Q: How does a nanobody grip a mostly helical surface where small and medium hydrophobic side chains lie among charged ones? The target is 2-amino-4-hydroxy-6-hydroxymethyldihydropteridine pyrophosphokinase from unclassified Candidatus Hydrogenedentes.

The target sequence is: MNEPSFKTCYISVGGNIHPEETIPRALEMLHAAHIIRGISTFYRTPPINRPEQPHYLNGAVMLPFEGQLRELKYAVLRPIEEALGRKRTVDKFAARAIDLDVVLCGQLVIEEPGLVIPDPDIRKRPFLAAALLELNRALVLPDDNTSLRALVNDEQRRALVPDVPFTTLLRERFLK

The starting nanobody is: EVQLVESGGGLVQAGGSLRLSCVASGITISSHVMAWYRQPPGNERDWVATIFKSSTYYADSVKGRFTVSRDNAKNTLYLQMNSLEPEDTATYYCWDLQRRIWGQGTLVTVSS

The predicted pose of the binder on its target:
Amino acid sequence: MNEPSFKTCYISVGGNIHPEETIPRALEMLHAAHIIRGISTFYRTPPINRPEQPHYLNGAVMLPFEGQLRELKYAVLRPIEEALGRKRTVDKFAARAIDLDVVLCGQLVIEEPGLVIPDPDIRKRPFLAAALLELNRALVLPDDNTSLRALVNDEQRRALVPDVPFTTLLRERFLK
Amino acid sequence: EVQLVESGGGLVQAGGSLRLSCVASGITISSHVMAWYRQPPGNERDWVATIFKSSTYYADSVKGRFTVSRDNAKNTLYLQMNSLEPEDTATYYCWDLQRRIWGQGTLVTVSS
Repeated sequence: MNEPSFKTCYISVGGNIHPEETIPRALEMLHAAHIIRGISTFYRTPPINRPEQPHYLNGAVMLPFEGQLRELKYAVLRPIEEALGRKRTVDKFAARAIDLDVVLCGQLVIEEPGLVIPDPDIRKRPFLAAALLELNRALVLPDDNTSLRALVNDEQRRALVPDVPFTTLLRERFLK
Repeated sequence: EVQLVESGGGLVQAGGSLRLSCVASGITISSHVMAWYRQPPGNERDWVATIFKSSTYYADSVKGRFTVSRDNAKNTLYLQMNSLEPEDTATYYCWDLQRRIWGQGTLVTVSS
């Protein structure tokens, strides 16, 4: 009768405990549940407030999603994180096997406990704005109509450290 | 119609074993990310184990005691639970990540 209603959702993906093994495994699980349509460049980034921890590999993916975003977070992303060894701790800067966060989805604006869309990190972290722009150059934050192009300048883009071999591996595996 | 139906729960003494089954109908689960969760009385639902393709993953609290497996010919997910403790008392649920469906649950009570 009715066609399902799909929105394009953008998921930030990161980790700094064996990320070359863990991130592809997370994407296998995610892709099996929801077809990944795009994969950004992945960057090597330093950990926040813990300079002795290993560097992260961080990027973003996009995929179509139908349903409530709380379902995506708690019924899709969290189970993958749990399976791959994420441990919740009071130290929000602790090393992590895998992080999967919904950061943007269609034109949705949500401010609820545990779910803030657009994710404030889009404004705070140049790699994330750059990754999202790579996935869709026309992106605008739906809460105030800010273009993502305004959130990252050339100096910030040049400071990003891409992992080209890792990015190529992911794209060849999931985007043929 | 898509359904997941759990069975095999019951009352068992500490140190005992149970095998739970989750039979899927209306879908084929062989390529799906499938998981077991449990909800202890008065508490939130906790992750127990996940299986995807040939890989299995376990919560720390059950590693070495529980084994998740799948029989693709029977379209059935299993949880073998050994060395059960009273803390394992919960309603156990089967979860299909792709379809985002839960079963109705099967109660496991472990007595001391």

A: It has to cover the nonpolar surface while giving nearby charges a partner or access to water. Here the target's M29, A32, A33, A75, V76, P79, I80, A83 and L84 supply that surface, alongside R25, E28, E71 and E82. Numbering runs sequentially along each chain and follows no antibody scheme. All the structures and binding effects we discuss are computed predictions, and none is an experimental measurement.

Q: What does W95I, in the binder's CDR3, do?

A: Computed binding goes down. W95 rests against the target's A75 and hydrogen bonds to its backbone. Isoleucine has neither the flat ring nor the NH donor, so either loss could matter, but the variant cannot be placed reliably on the target. The starting design remains the current lead.

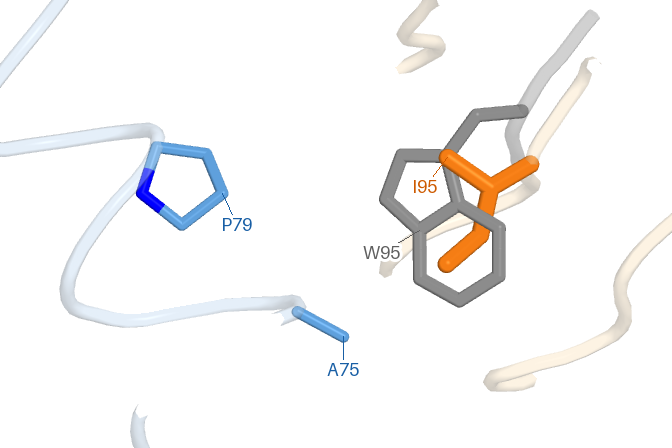
W95I is shown near target A75 and P79, with the old side chain gray, the new one orange and target residues blue. In every panel, a dashed line is a polar contact in that particular model; the text counts only contacts that most of the models share.

Q: And T50R, in CDR2?

A: It is predicted to weaken binding. T50 only grazes the target's A83, and with arginine no dependable binding arrangement emerges. A long, charged side chain may be hard to fit beside that nonpolar spot, so threonine stays.

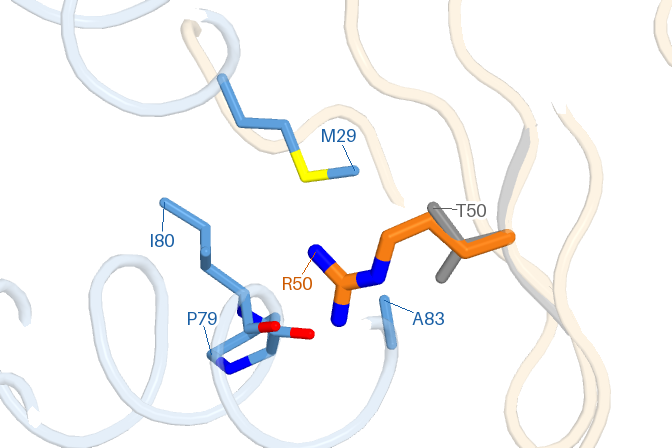
T50R is overlaid on the earlier pose, beside target M29, P79, I80 and A83.

Q: How does Y57H, also in CDR2, fare?

A: Predicted affinity decreases. Y57 does two jobs, hydrogen bonding to the target's R25 and lying against M29, A83 and L84. Histidine's smaller, more polar ring probably covers that patch less well, although its placement is uncertain.

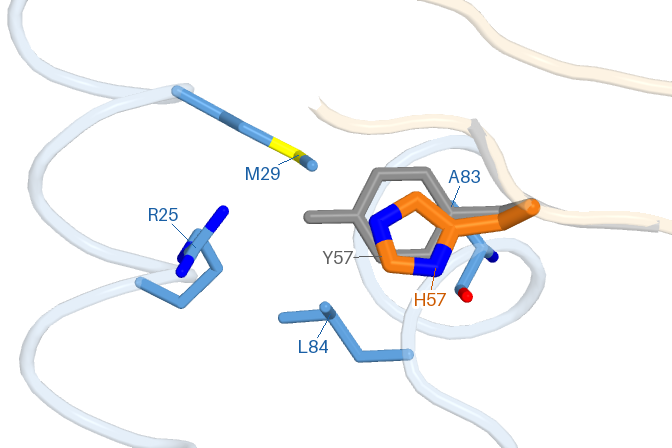
Y57H is superimposed on the earlier pose, with target R25, M29, A83 and L84.

Q: What about F52I in the same loop?

A: This variant is predicted to bind worse. F52 lies along a target helix, touching E28, M29 and A32. The isoleucine version has no trustworthy pose, but since both residues are hydrophobic, the loss suggests that shape or size matters here.

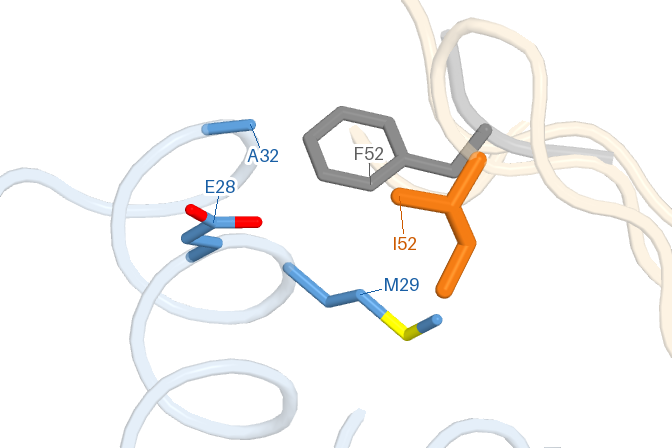
F52I is laid onto the earlier pose, next to target E28, M29 and A32.

Q: What happens with Y57A?

A: Computed binding falls, and the model finds no convincing complex. Alanine's methyl group cannot hydrogen bond to the target's R25 and is presumably too short to span M29, A83 and L84 as tyrosine does.

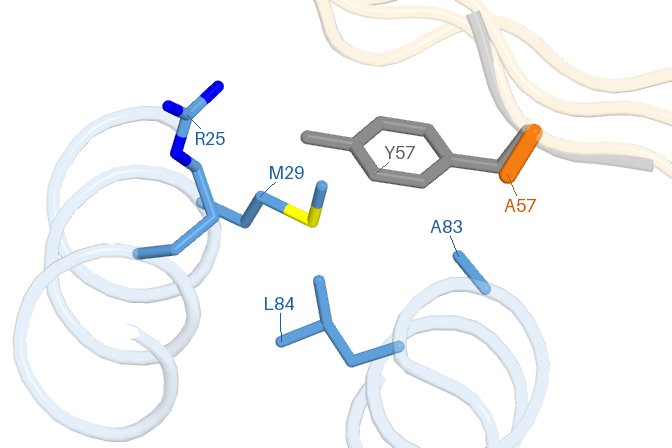
Y57A is overlaid on the earlier pose, among target R25, M29, A83 and L84.

Q: And L97V, in CDR3?

A: The change is predicted to weaken binding, so the starting design still leads. L97 nestles among the target's A33, V76, P79 and I80. Valine is shorter and branches closer to the backbone, so it may fail to reach them, though its contacts are unresolved.

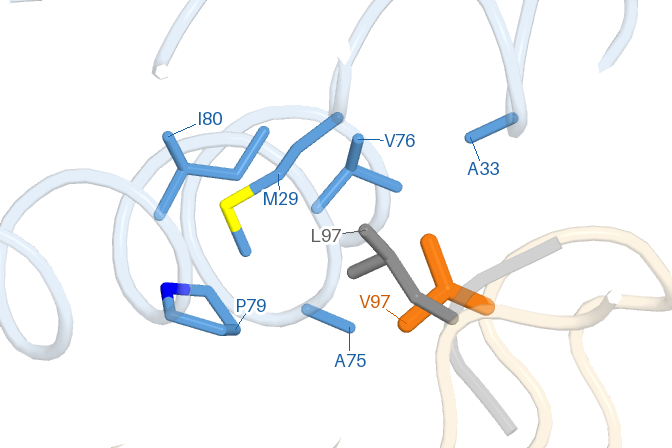
L97V appears with target A33, V76, P79 and I80.

Q: What does R100K do in that loop?

A: Predicted affinity increases, and this variant becomes the current lead. R100 touches the target's F65 and V76, hydrogen bonds to the E66 backbone and forms a salt bridge with E71. K100 instead hydrogen bonds to H34 and lies against E71, A75 and V76. Elsewhere, the binder's W95 and Q98 lose their hydrogen bonds to the target backbone at A75 and A32. The slimmer lysine may fit well enough to outweigh those losses.

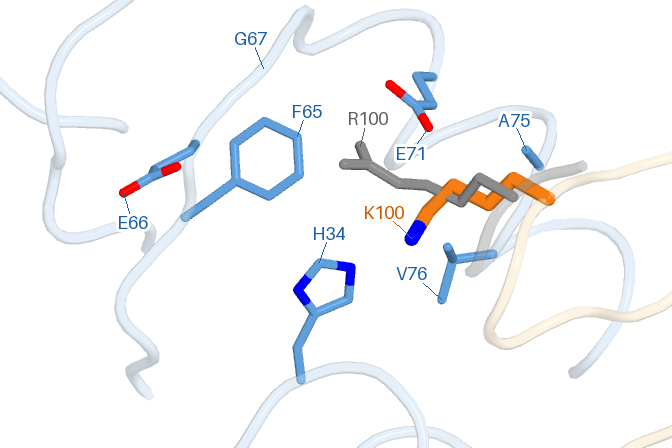
R100K is shown with target H34, F65, E66, E71, A75 and V76.

Q: With K100 carried forward, what follows from L97R?

A: Computed binding drops sharply. In the current lead, L97 meets the target's V76, P79 and I80, all nonpolar. Arginine yields no credible pose, plausibly because it brings a charge into a patch with nothing to balance it.

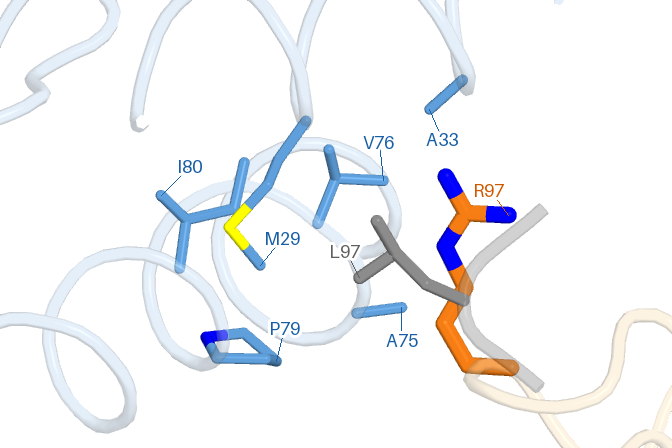
L97R is drawn near target V76, P79 and I80.

Q: Back in CDR2, how about Y57G?

A: It is predicted to bind far worse, with no settled position on the target. Glycine removes the side chain that bonds to the target's R25 and presses against R25, M29, A83 and L84. It may also make the binder's backbone more flexible.

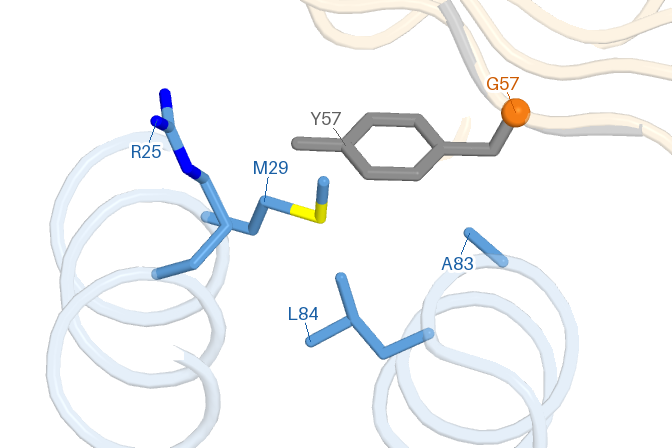
Y57G is placed on the earlier pose, facing target R25, M29, A83 and L84.

Q: What is the result for F52V?

A: Predicted affinity decreases. The nanobody also sits differently: whereas F52 touches the target's E28, M29 and A32, V52 meets P79, E82 and A83. A small branched side chain may be unable to hold the original arrangement.

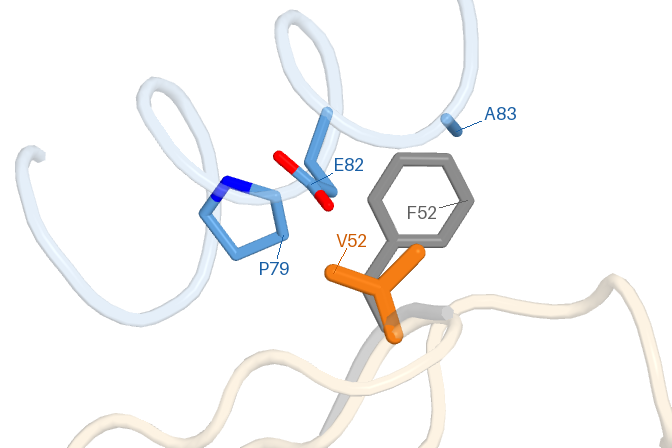
F52V is shown by target P79, E82 and A83, with the old binder laid onto the new pose.

Q: And F52Y?

A: That is predicted to weaken binding greatly. Tyrosine adds only a hydroxyl to the ring that meets the target's E28, M29 and A32, yet no reliable complex results. The hydroxyl might crowd the site or be buried without a partner, but the contacts cannot establish the cause.

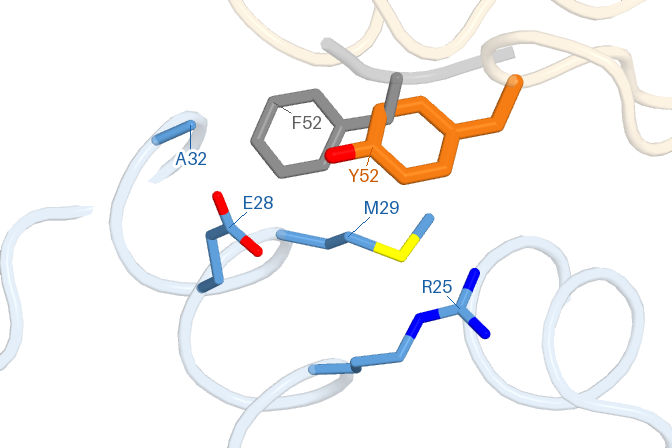
F52Y appears beside target R25, E28, M29 and A32.

Q: How does F52W compare?

A: Computed binding is about the same, and the current lead keeps F52. Tryptophan retains contact with the target's E28 and M29 but loses A32. Taken together, these substitutions suggest that the position suits an aromatic ring without a hydroxyl at its tip.

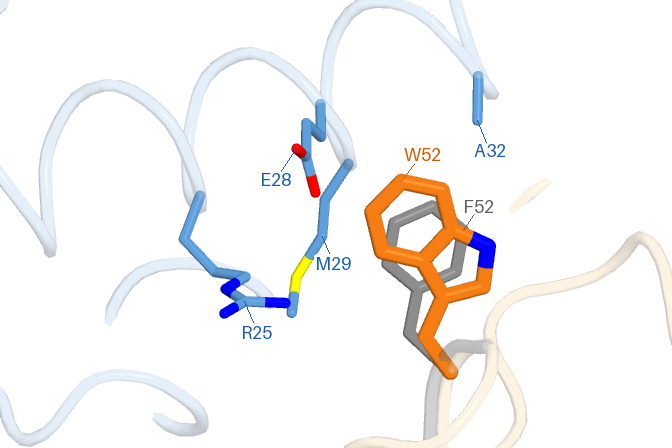
F52W is drawn with target R25, E28, M29 and A32.

Q: What does S55D, also in CDR2, do?

A: It is predicted to strengthen binding, and D55 joins K100 in the current lead. Serine's hydrogen bond to the target's R25 becomes a salt bridge, while the binder's Y57 loses its own hydrogen bond to that arginine. Pairing a carboxylate with the positive charge seems to be worth the trade.

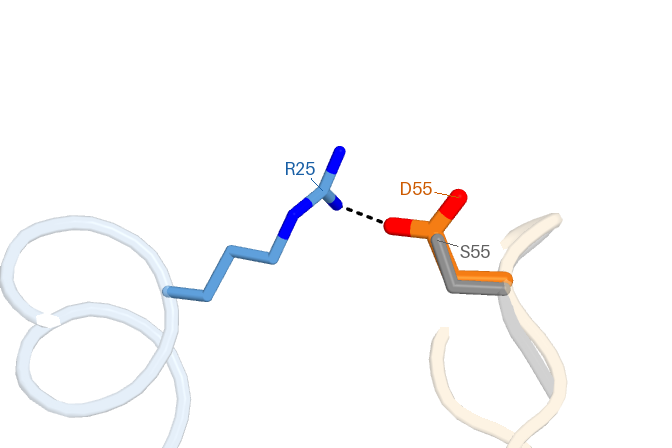
S55D is shown next to target R25.

Q: Turning to CDR3, what about W95F?

A: Computed binding goes up, so F95 is carried forward too. W95, already without its backbone hydrogen bond, touches only the target's A75. Phenylalanine reaches both A75 and P79, which suggests that its smaller ring sits more snugly against this nonpolar stretch of helix.

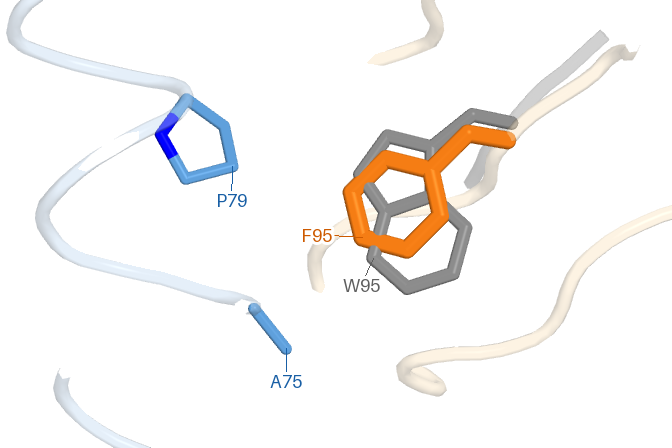
W95F appears alongside target A75 and P79.

Q: And F95M from there?

A: Predicted affinity decreases steeply, and F95 stays. Methionine touches the same target residues, A75 and P79, so the contacts do not explain the drop. One possibility is that a rigid, flat ring supports the interface better than a flexible chain.

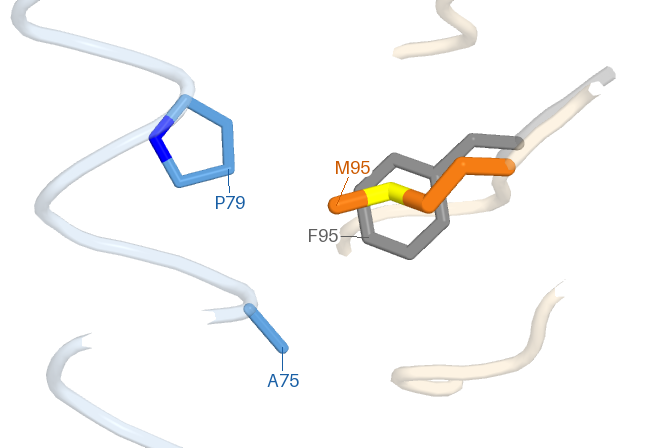
F95M is drawn against target A75 and P79.

Q: What happens with S54E, in CDR2?

A: Predicted affinity is essentially unchanged, and S54 is kept. Neither serine nor glutamate makes a persistent contact with the target. The contrast with S55D suggests that a negative charge needs a partner within reach to help.

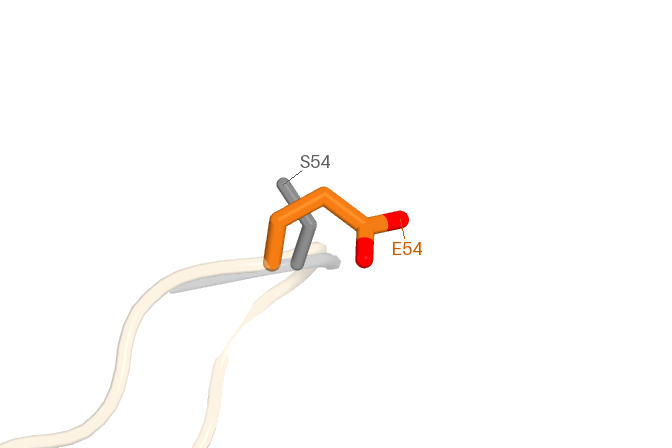
S54E is shown with no target residue near enough to draw.

Q: And T50Q?

A: This variant is predicted to bind much worse. In the current lead, T50 sits against the target's A83, and with glutamine the pose becomes uncertain. Since neutral glutamine and charged arginine both do poorly, limited room is a likelier explanation than charge alone.

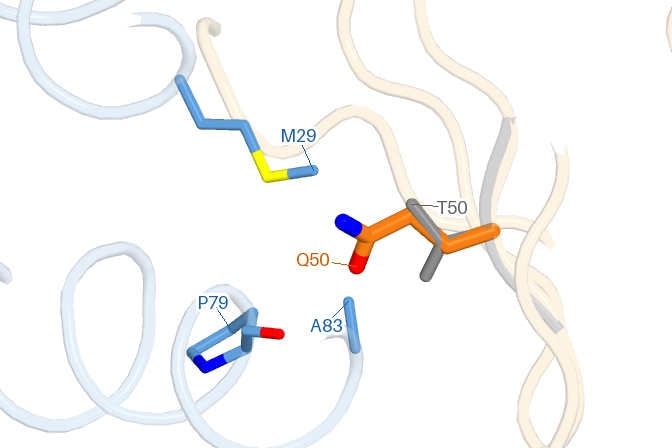
T50Q is overlaid on the earlier pose, near target M29, P79 and A83.

Q: Which design is best overall?

A: The one combining S55D, W95F and R100K, which is predicted to bind far better than the start.

Its sequence is: EVQLVESGGGLVQAGGSLRLSCVASGITISSHVMAWYRQPPGNERDWVATIFKSDTYYADSVKGRFTVSRDNAKNTLYLQMNSLEPEDTATYYCFDLQRKIWGQGTLVTVSS

Its interface is modelled with moderate confidence. In that model, the binder's Y57 again hydrogen bonds to the target's R25. The framework contributes too, with Y37 hydrogen bonding to the target's E82 and W47 resting on E82 and A83.

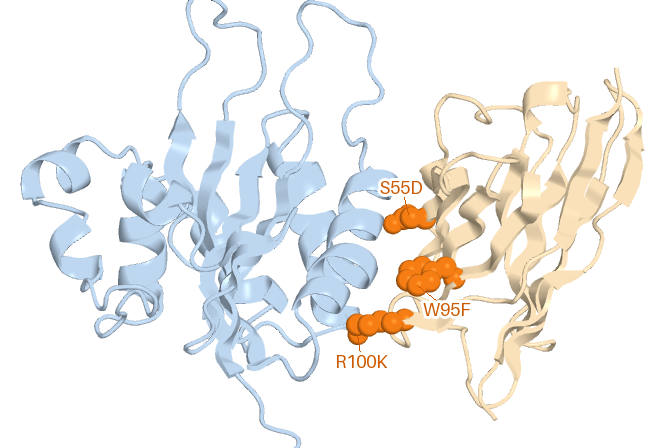
The whole final complex has the target in pale blue and the binder in pale orange, with side chains that differ from the start as orange spheres.

Q: So what does this target want from a binder?

A: The predictions favor closely fitted hydrophobic side chains across its helices. That means phenylalanine or tryptophan at binder position 52 over the target's M29, tyrosine at 57 spanning M29, A83 and L84, phenylalanine at 95 against A75 and P79, and leucine at 97 against V76 and P79. Around these, they favor charged residues with specific partners: aspartate at 55 for the target's R25, and lysine at 100 for H34. The binder's V33, Y37, W47 and Q98 also make contacts, but their preferences are untested.

The predictions argue against long side chains in place of T50, smaller residues at 57, valine or arginine at 97, aliphatic replacements for the rings at 52 and 95, and a hydroxyl on the ring at 52.